Substitutions in a minibinder against a PadR domain protein

The target is a transcription regulator PadR N-terminal domain-containing protein from Bacteroidota, possibly one domain of it: MKELNKELMASSLAPIVLLILRGQESYGYQIIQELRDKTKGQLNVAEGTLYPVLKKMEAKEWIEGNWKKAESGRERRYYALTDKGKQELEQQYSQWNFINDLIHKLWNHPLSTSNSLLMTISQ

The starting design is a 63-residue minibinder: SEEEIRAAARYMEQQIANLIAQVRRAAEEDRRSGRASERLRRLQIAVLIAAHQLWLFKRFNLD

Co-folded model of the target and the binder:
């Protein structure tokens, strides 16, 4: 159960990282700050949680890292979306919109055919 | 490990199947009573959320 929660956190962070990097290239600490800032302090991700996610995203070629000097003068590994990462973001956004639209419909009333919902998610 | 990841996916699929069974039971209860229930609506939302979590999990770990 603890291993599942860790893997769920990792798979849930990846789309958010893609969104952050859509706007600008960034390095790990800066990504952590963006997560905190955009959620008004509610999402506080430790470096030990984020960096394995970044490594896996890089291995999937969704992002690429380059060593650069930050404004502080320190060497940081900056990440940017690849073309594959941009395509992945589009797919994840489309999937989220599909789910969100169904939830909005259910907010007003249950789906009239429970079997169609079961068919959609059983794929 | 890949084995652990695939086991986690199978576990998530099992939990979704359990939720779907609850949806079916709640829908049957609503039909028999002639009432639209909040329980059915909440269960349907839970299925959608769980299915999305599984989709993300597979996308990140298996694709």
């Amino acid at each position: 159960m603890k291993e599942l929660n860790k893997e769920l956190m990792a798979s849930s962070l990846a789309p958010i990282v893609l969104l952050i990097l859509r706007g600008q290239e960034s390095y790990g600490y800066q990504i952590i700050q963006e997560l905190r800032d955009k959620t008004k302090g509610q999402l506080n991700v430790a470096e030990g949680t984020l960096y394995p996610v970044l490594k896996k995203m890089e291995a999937k070629e969704w992002i690429e890292g380059n060593w650069k000097k930050a404004e502080s003068g320190r060497e940081r590994r900056y990440y940017a979306l690849t073309d594959k990462g941009k395509q992945e973001l589009e797919q994840q956004y489309s999937q989220w919109n599909f789910i969100n639209d169904l939830i909005h419909k259910l907010w007003n009333h249950p789906l009239s055919t429970s079997n169609s919902l079961l068919m959609t998610i059983s794929q | 490990s890949e084995e652990e990841i695939r086991a986690a996916a199978r576990y998530m699929e099992q939990q979704i199947a359990n939720l779907i069974a609850q949806v079916r039971r709640a829908a049957e209860e609503d039909r028999r009573s002639g009432r639209a229930s909040e329980r059915l609506r909440r269960l349907q939302i839970a299925v959608l959320i769980a299915a999305h979590q599984l989709w993300l999990f597979k996308r990140f770990n298996l694709d």

The site is mostly helical, and the binder's second helix covers much of it. At one end, binder Phe60 sits in a pocket lined by target Ala10, Ser11, Ala14, Val53, Lys56, Lys60 and Trp62. In the middle, binder Trp55 lies against target Gln92 and Gln95. Farther along, binder Leu48, Ile45 and Gln44 meet a nonpolar stretch that includes target Ile99, Leu102, Ile103 and Leu106. The binder's first helix reaches target Leu4, Leu8 and Leu118.

All structures and binding effects here are computed predictions, not experimental measurements. Each mutant is compared with the parent, the best design up to that point, and all substitutions are in the binder.

Trp55Ser/Phe57Glu is predicted to impair binding. The parent's Trp55 rests on target Gln92 and Gln95, and its Phe57 on target Glu7. The mutant cannot be placed reliably on the target, so its contacts are unknown. Losing both rings and putting an acid near target Glu7 could each contribute. The starting design remains the parent.

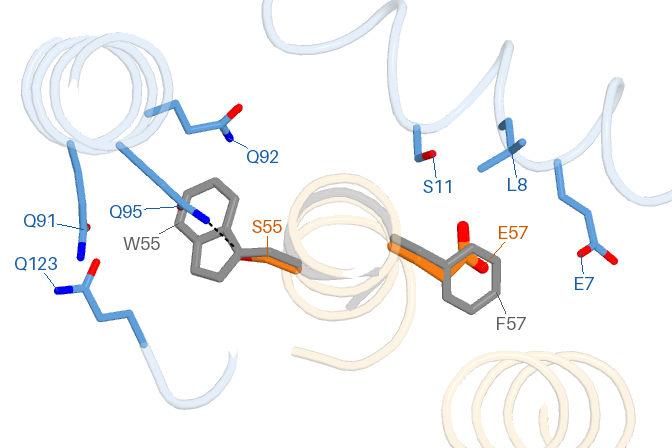
Trp55Ser/Phe57Glu, with old side chains in gray, new ones in orange, and target residues including Glu7, Gln92 and Gln95 in blue. Here and below, any dashes link polar atoms that lie close in one sampled model; the discussion ignores those that don't recur across predictions.

Met12Phe/Trp55Asn/Phe60Tyr leaves predicted affinity about the same. Binder Phe12 keeps the contacts with target Leu4 and Leu8, but Asn55 only grazes the target, and Tyr60 loses target Val53, Lys60 and Trp62. New hydrogen bonds from binder Arg41 to the backbone of target Leu106 and Trp107 may compensate. None of these substitutions is kept.

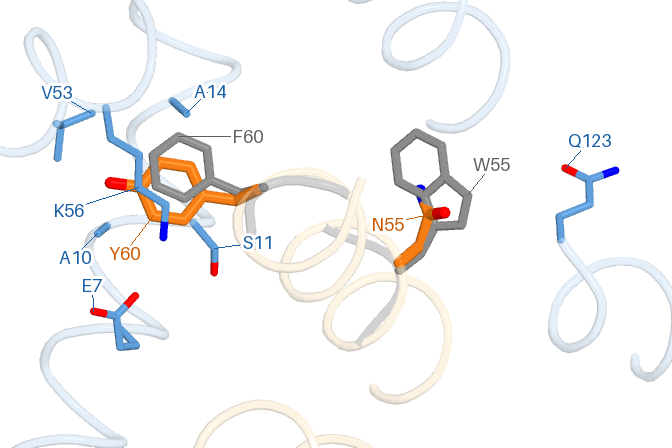
Trp55Asn and Phe60Tyr with target Ala10, Ser11, Ala14, Val53, Lys56 and Gln123.

Phe57Ile is predicted to bind about as well as the parent and is set aside. The side chain trades target Glu7 for target Leu8, a natural partner for isoleucine, but binder Met12 loses its own contact with that leucine. The exchange seems to be even.

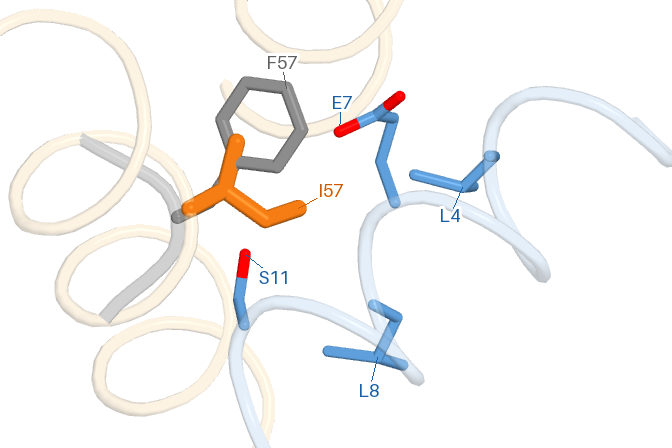
Phe57Ile beside target Leu4, Glu7, Leu8 and Ser11.

With His52Tyr, predicted affinity is essentially unchanged. Both rings lie on target Trp96 and Ile99, suggesting that either suits this surface. Tyrosine also reaches target Gln95, while binder Arg41 loses target His109. Histidine stays.

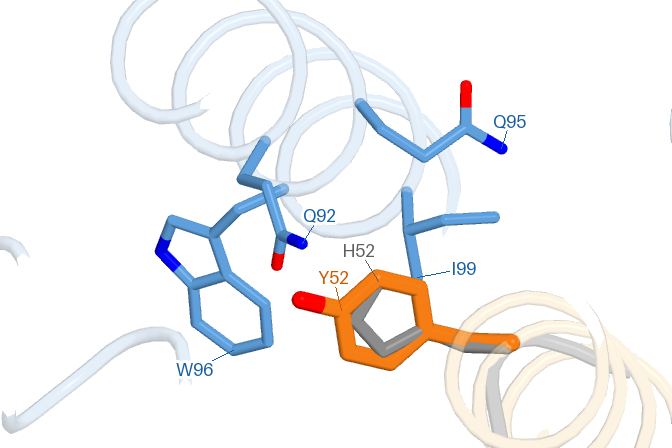
His52Tyr with target Gln92, Gln95, Trp96 and Ile99.

Asn61Phe is predicted to improve binding. The asparagine hydrogen-bonds to target Lys56, whereas the phenylalanine lies against both that lysine and target Glu7. These charged residues have nonpolar stems, and covering them with a ring may be worth more than the hydrogen bond. This mutant becomes the parent.

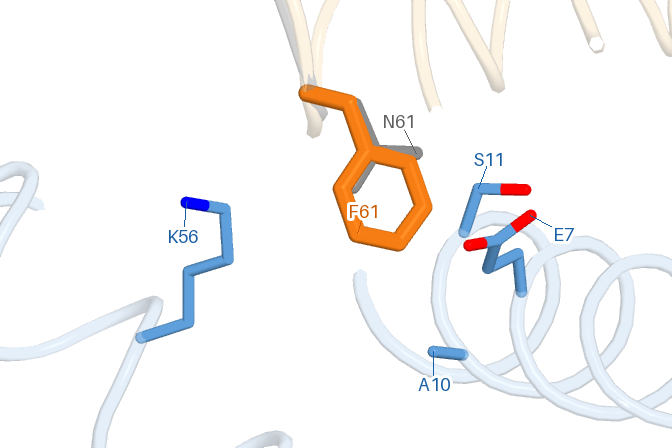
Asn61Phe among target Glu7, Ala10, Ser11 and Lys56.

Trp55Asn/Phe60Trp is predicted to bind far more weakly and is dropped. In the parent, Trp55 covers target Gln91, Gln92 and Gln95, and Phe60 fills its pocket; the mutant has no dependable bound arrangement. Since Asn55 is tolerated in an earlier combination, tryptophan may be too bulky for the pocket, though neither change is tested alone.

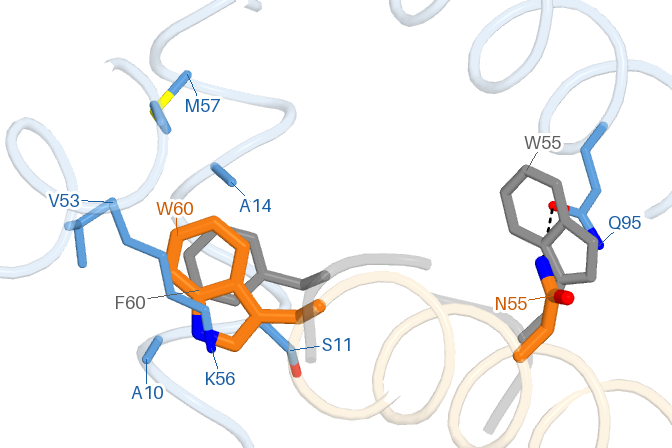
Trp55Asn/Phe60Trp with target Ala10, Ala14, Val53, Met57 and Gln95.

Leu56Gln makes little difference to predicted binding. A nonpolar contact with target Pro15 gives way to a hydrogen bond to target Gln92, and binder Arg41 and Trp55 lose some packing. The new bond may roughly repay those losses. The parent keeps leucine.

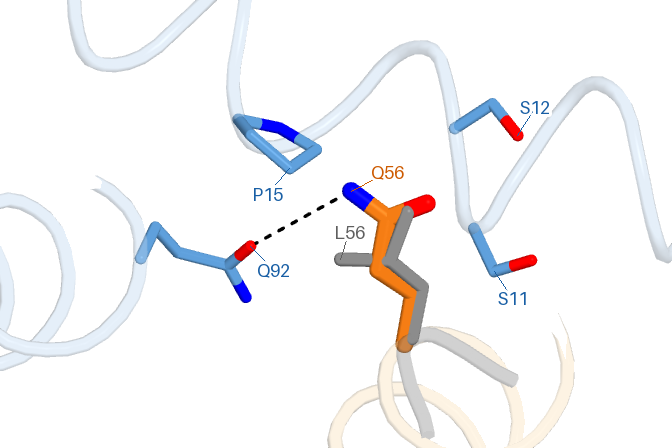
Leu56Gln near target Ser11, Ser12, Pro15 and Gln92.

For Trp55Arg, predicted affinity stays close to the parent's. Arginine gives up target Gln91 and Gln92, but still lies along target Gln95 and hydrogen-bonds to the backbone of target Gln123. Its long chain apparently stands in for the ring without bettering it, and it is not adopted.

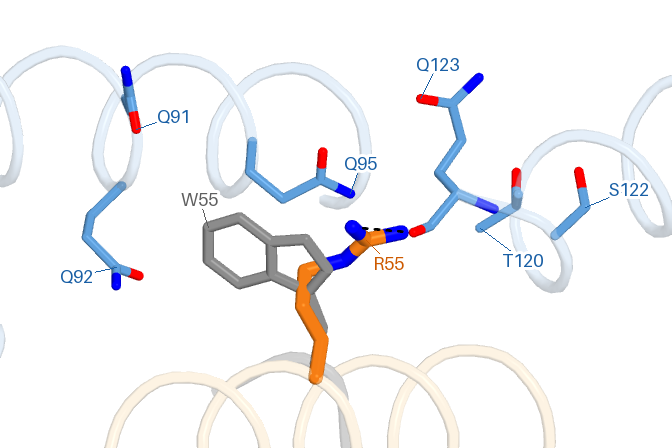
Trp55Arg with target Gln91, Gln92, Gln95 and Gln123.

Arg41Val has no clear effect on predicted binding. Valine keeps contact with target Leu106 and Pro110 but loses target His109 and the hydrogen bonds to the backbone of target Leu106 and Trp107. Either those bonds add little, or new packing, such as binder Ile45 on target Ile103, offsets them. Arginine is retained.

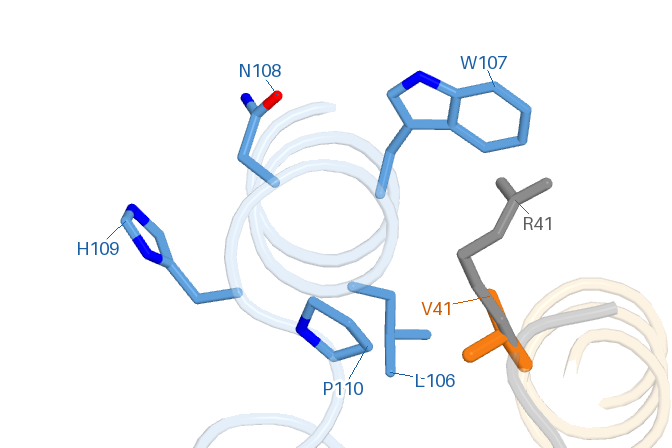
Arg41Val beside target Leu106, Trp107, His109 and Pro110.

Leu40Glu is predicted to bind much like the parent and is not carried forward. Either side chain touches target Pro110, so this contact does not appear to need a fully nonpolar residue.

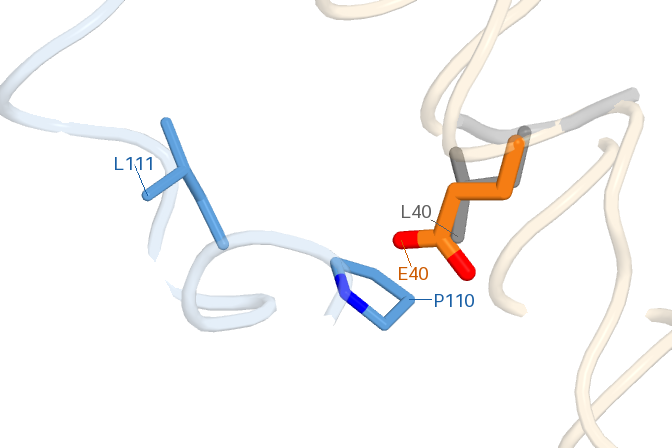
Leu40Glu next to target Pro110 and Leu111.

With Ile5Asn/Ile16Thr, predicted affinity decreases. Binder Ile5 rests on target Glu7, which asparagine hardly reaches, while binder position 16 has no consistent target contact before or after. Both changes replace a nonpolar residue with a polar one less suited to a helix, so the cost may lie partly in the binder's own fold. Both isoleucines stay.

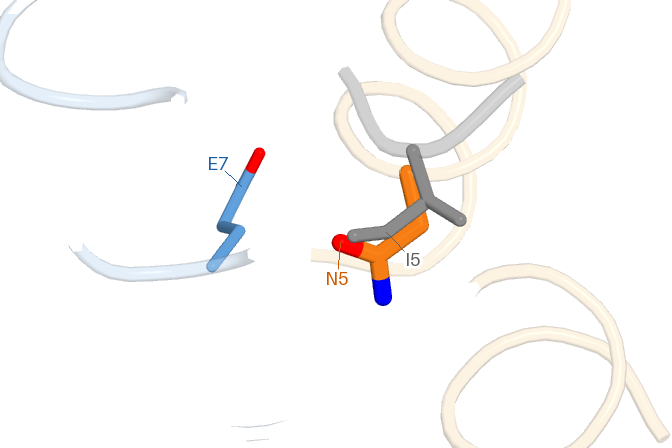
Ile5Asn with target Glu7.

Phe60Tyr/Phe61Arg/Asp63Glu is predicted to bind more weakly and is discarded. Binder Tyr60 loses target Val53, Met57, Lys60 and Trp62. Binder Arg61 forms a salt bridge with target Glu7 but brings positive charge close to target Lys56, while binder Glu63 preserves a backbone hydrogen bond to target Lys60. Poorer pocket filling and repulsion are both plausible causes, although Tyr60 is tolerated in an earlier combination.

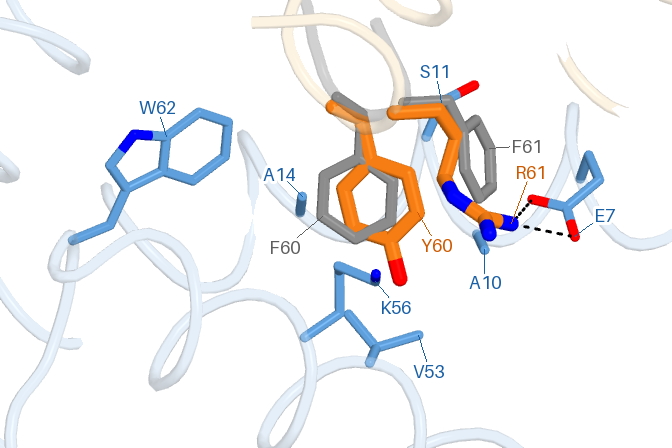
Phe60Tyr and Phe61Arg with target Glu7, Ala14, Val53, Lys56 and Trp62.

Gln44Tyr is predicted to impair binding. Glutamine touches target Leu106, Pro110 and Leu111 and hydrogen-bonds to the backbone of the last. Tyrosine keeps target Leu106 but turns toward target Leu118 and Ile121, and binder Ala36 and Leu40 also lose target Pro110. The new nonpolar contacts apparently do not replace the hold on this target loop, and glutamine remains.

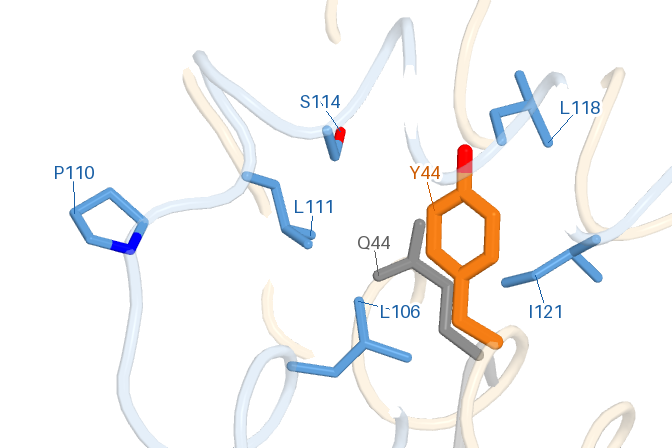
Gln44Tyr among target Leu106, Pro110, Leu111, Leu118 and Ile121.

With Ala8His/Trp55Tyr, predicted affinity increases. Where binder Ala8 only brushes the target, histidine lies against target Glu3 and Leu4 and hydrogen-bonds to target Glu7. Binder Tyr55 keeps a ring on target Gln92 and Gln95 but loses target Gln91. The added contacts suggest a role for histidine, but the two effects are not separated. Both substitutions enter the parent.

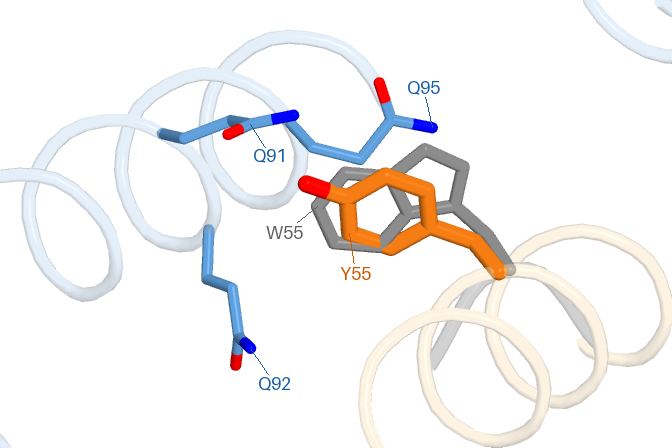
Trp55Tyr against target Gln91, Gln92 and Gln95.

Arg41Gln/Gln44Phe/Phe61Val is predicted to bind much more weakly. Binder Gln41 retains only target Pro110, and binder Phe44 leaves that loop segment for target Ser114, Leu117 and Leu118; both positions lose their hydrogen bonds to the target backbone. Binder Val61 touches target Glu7 but not Lys56, and binder His8 loses its hydrogen bond. Loosening both ends of the interface at once may explain the size of the loss. The parent stands.

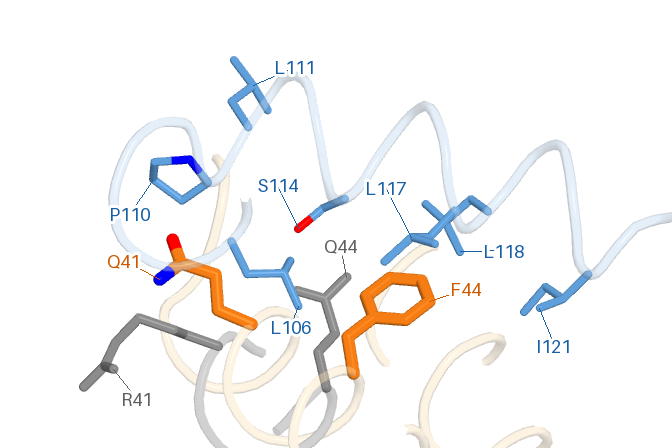
Arg41Gln and Gln44Phe with target Leu106, Pro110, Leu111, Ser114, Leu117 and Leu118.

Ala26Gln/Asp30Asn/Gln53Leu is predicted to bind more tightly and becomes the parent. Binder positions 26 and 30 make no lasting target contact in either form. Binder Leu53 skims target Leu8, as glutamine does, and also target Ser12. Elsewhere, binder His52 gains target Gln95, while binder Ala36 and Arg41 lose some packing. These contacts do not explain the gain.

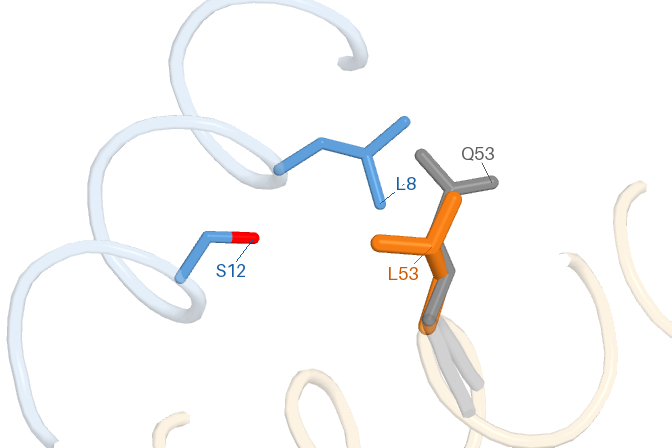
Gln53Leu near target Leu8 and Ser12.

With Tyr55Val, predicted affinity decreases. In this parent, tyrosine hydrogen-bonds to target Gln91 and covers target Gln92 and Gln95. Valine scarcely reaches target Gln95, and binder Leu48 loses target Ile99 and Ile103. Valine probably offers these glutamines neither enough reach nor a polar group. Tyrosine is kept.

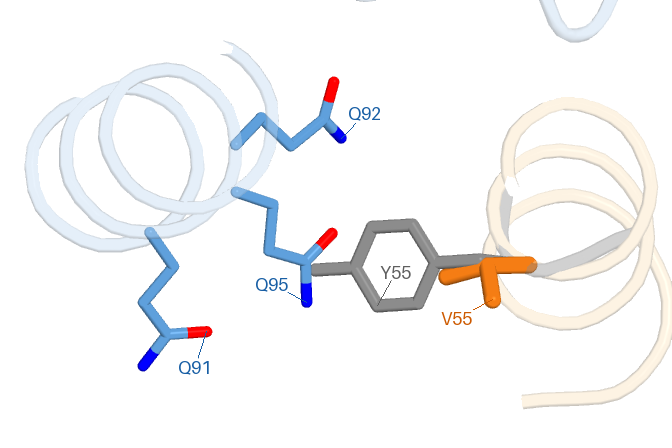
Tyr55Val with target Gln91, Gln92 and Gln95.

The best design carries Ala8His/Ala26Gln/Asp30Asn/Gln53Leu/Trp55Tyr/Asn61Phe and is predicted to bind far more tightly than the start: SEEEIRAHARYMEQQIANLIAQVRRQAEENRRSGRASERLRRLQIAVLIAAHLLYLFKRFFLD

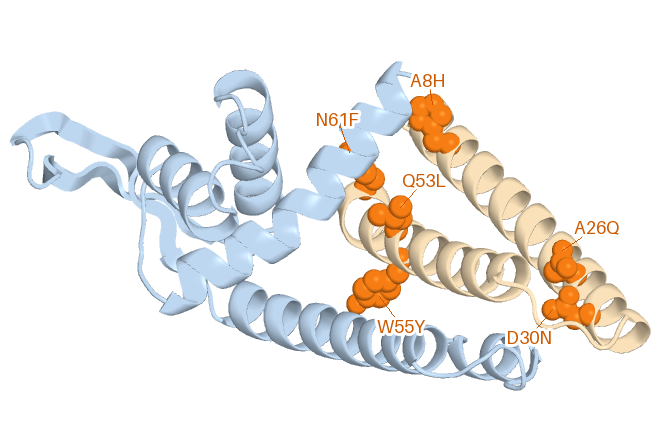
The whole final complex, with the target in pale blue, the binder in pale orange, and side chains that differ from the start as orange spheres.

The predictions favor a binder with aromatic residues at the end of its second helix. Binder Phe61, lying across target Glu7 and Lys56, is the one gain traced to a single substitution. Binder Phe60 fills the neighboring pocket more fully than tyrosine does. At binder position 55, tyrosine, tryptophan or arginine can span the gap to target Gln95. On the first helix, binder His8 facing target Glu7 is favored together with Tyr55, and toward the other end of the site binder Gln44 is preferred to a ring.

Binder Ile45 and Leu48 cover the target's nonpolar stretch, and binder Arg59 pairs with target Glu88, though none of these is varied. Binder positions 40, 41, 52, 56 and 57 each accept the single substitution tried there. The predictions argue against valine at binder position 55 and an aromatic residue at 44. Less certainly, because the evidence comes from combined substitutions, they also argue against tryptophan at 60, arginine or valine at 61, serine at 55 with glutamate at 57, and polar replacements for the isoleucines at 5 and 16.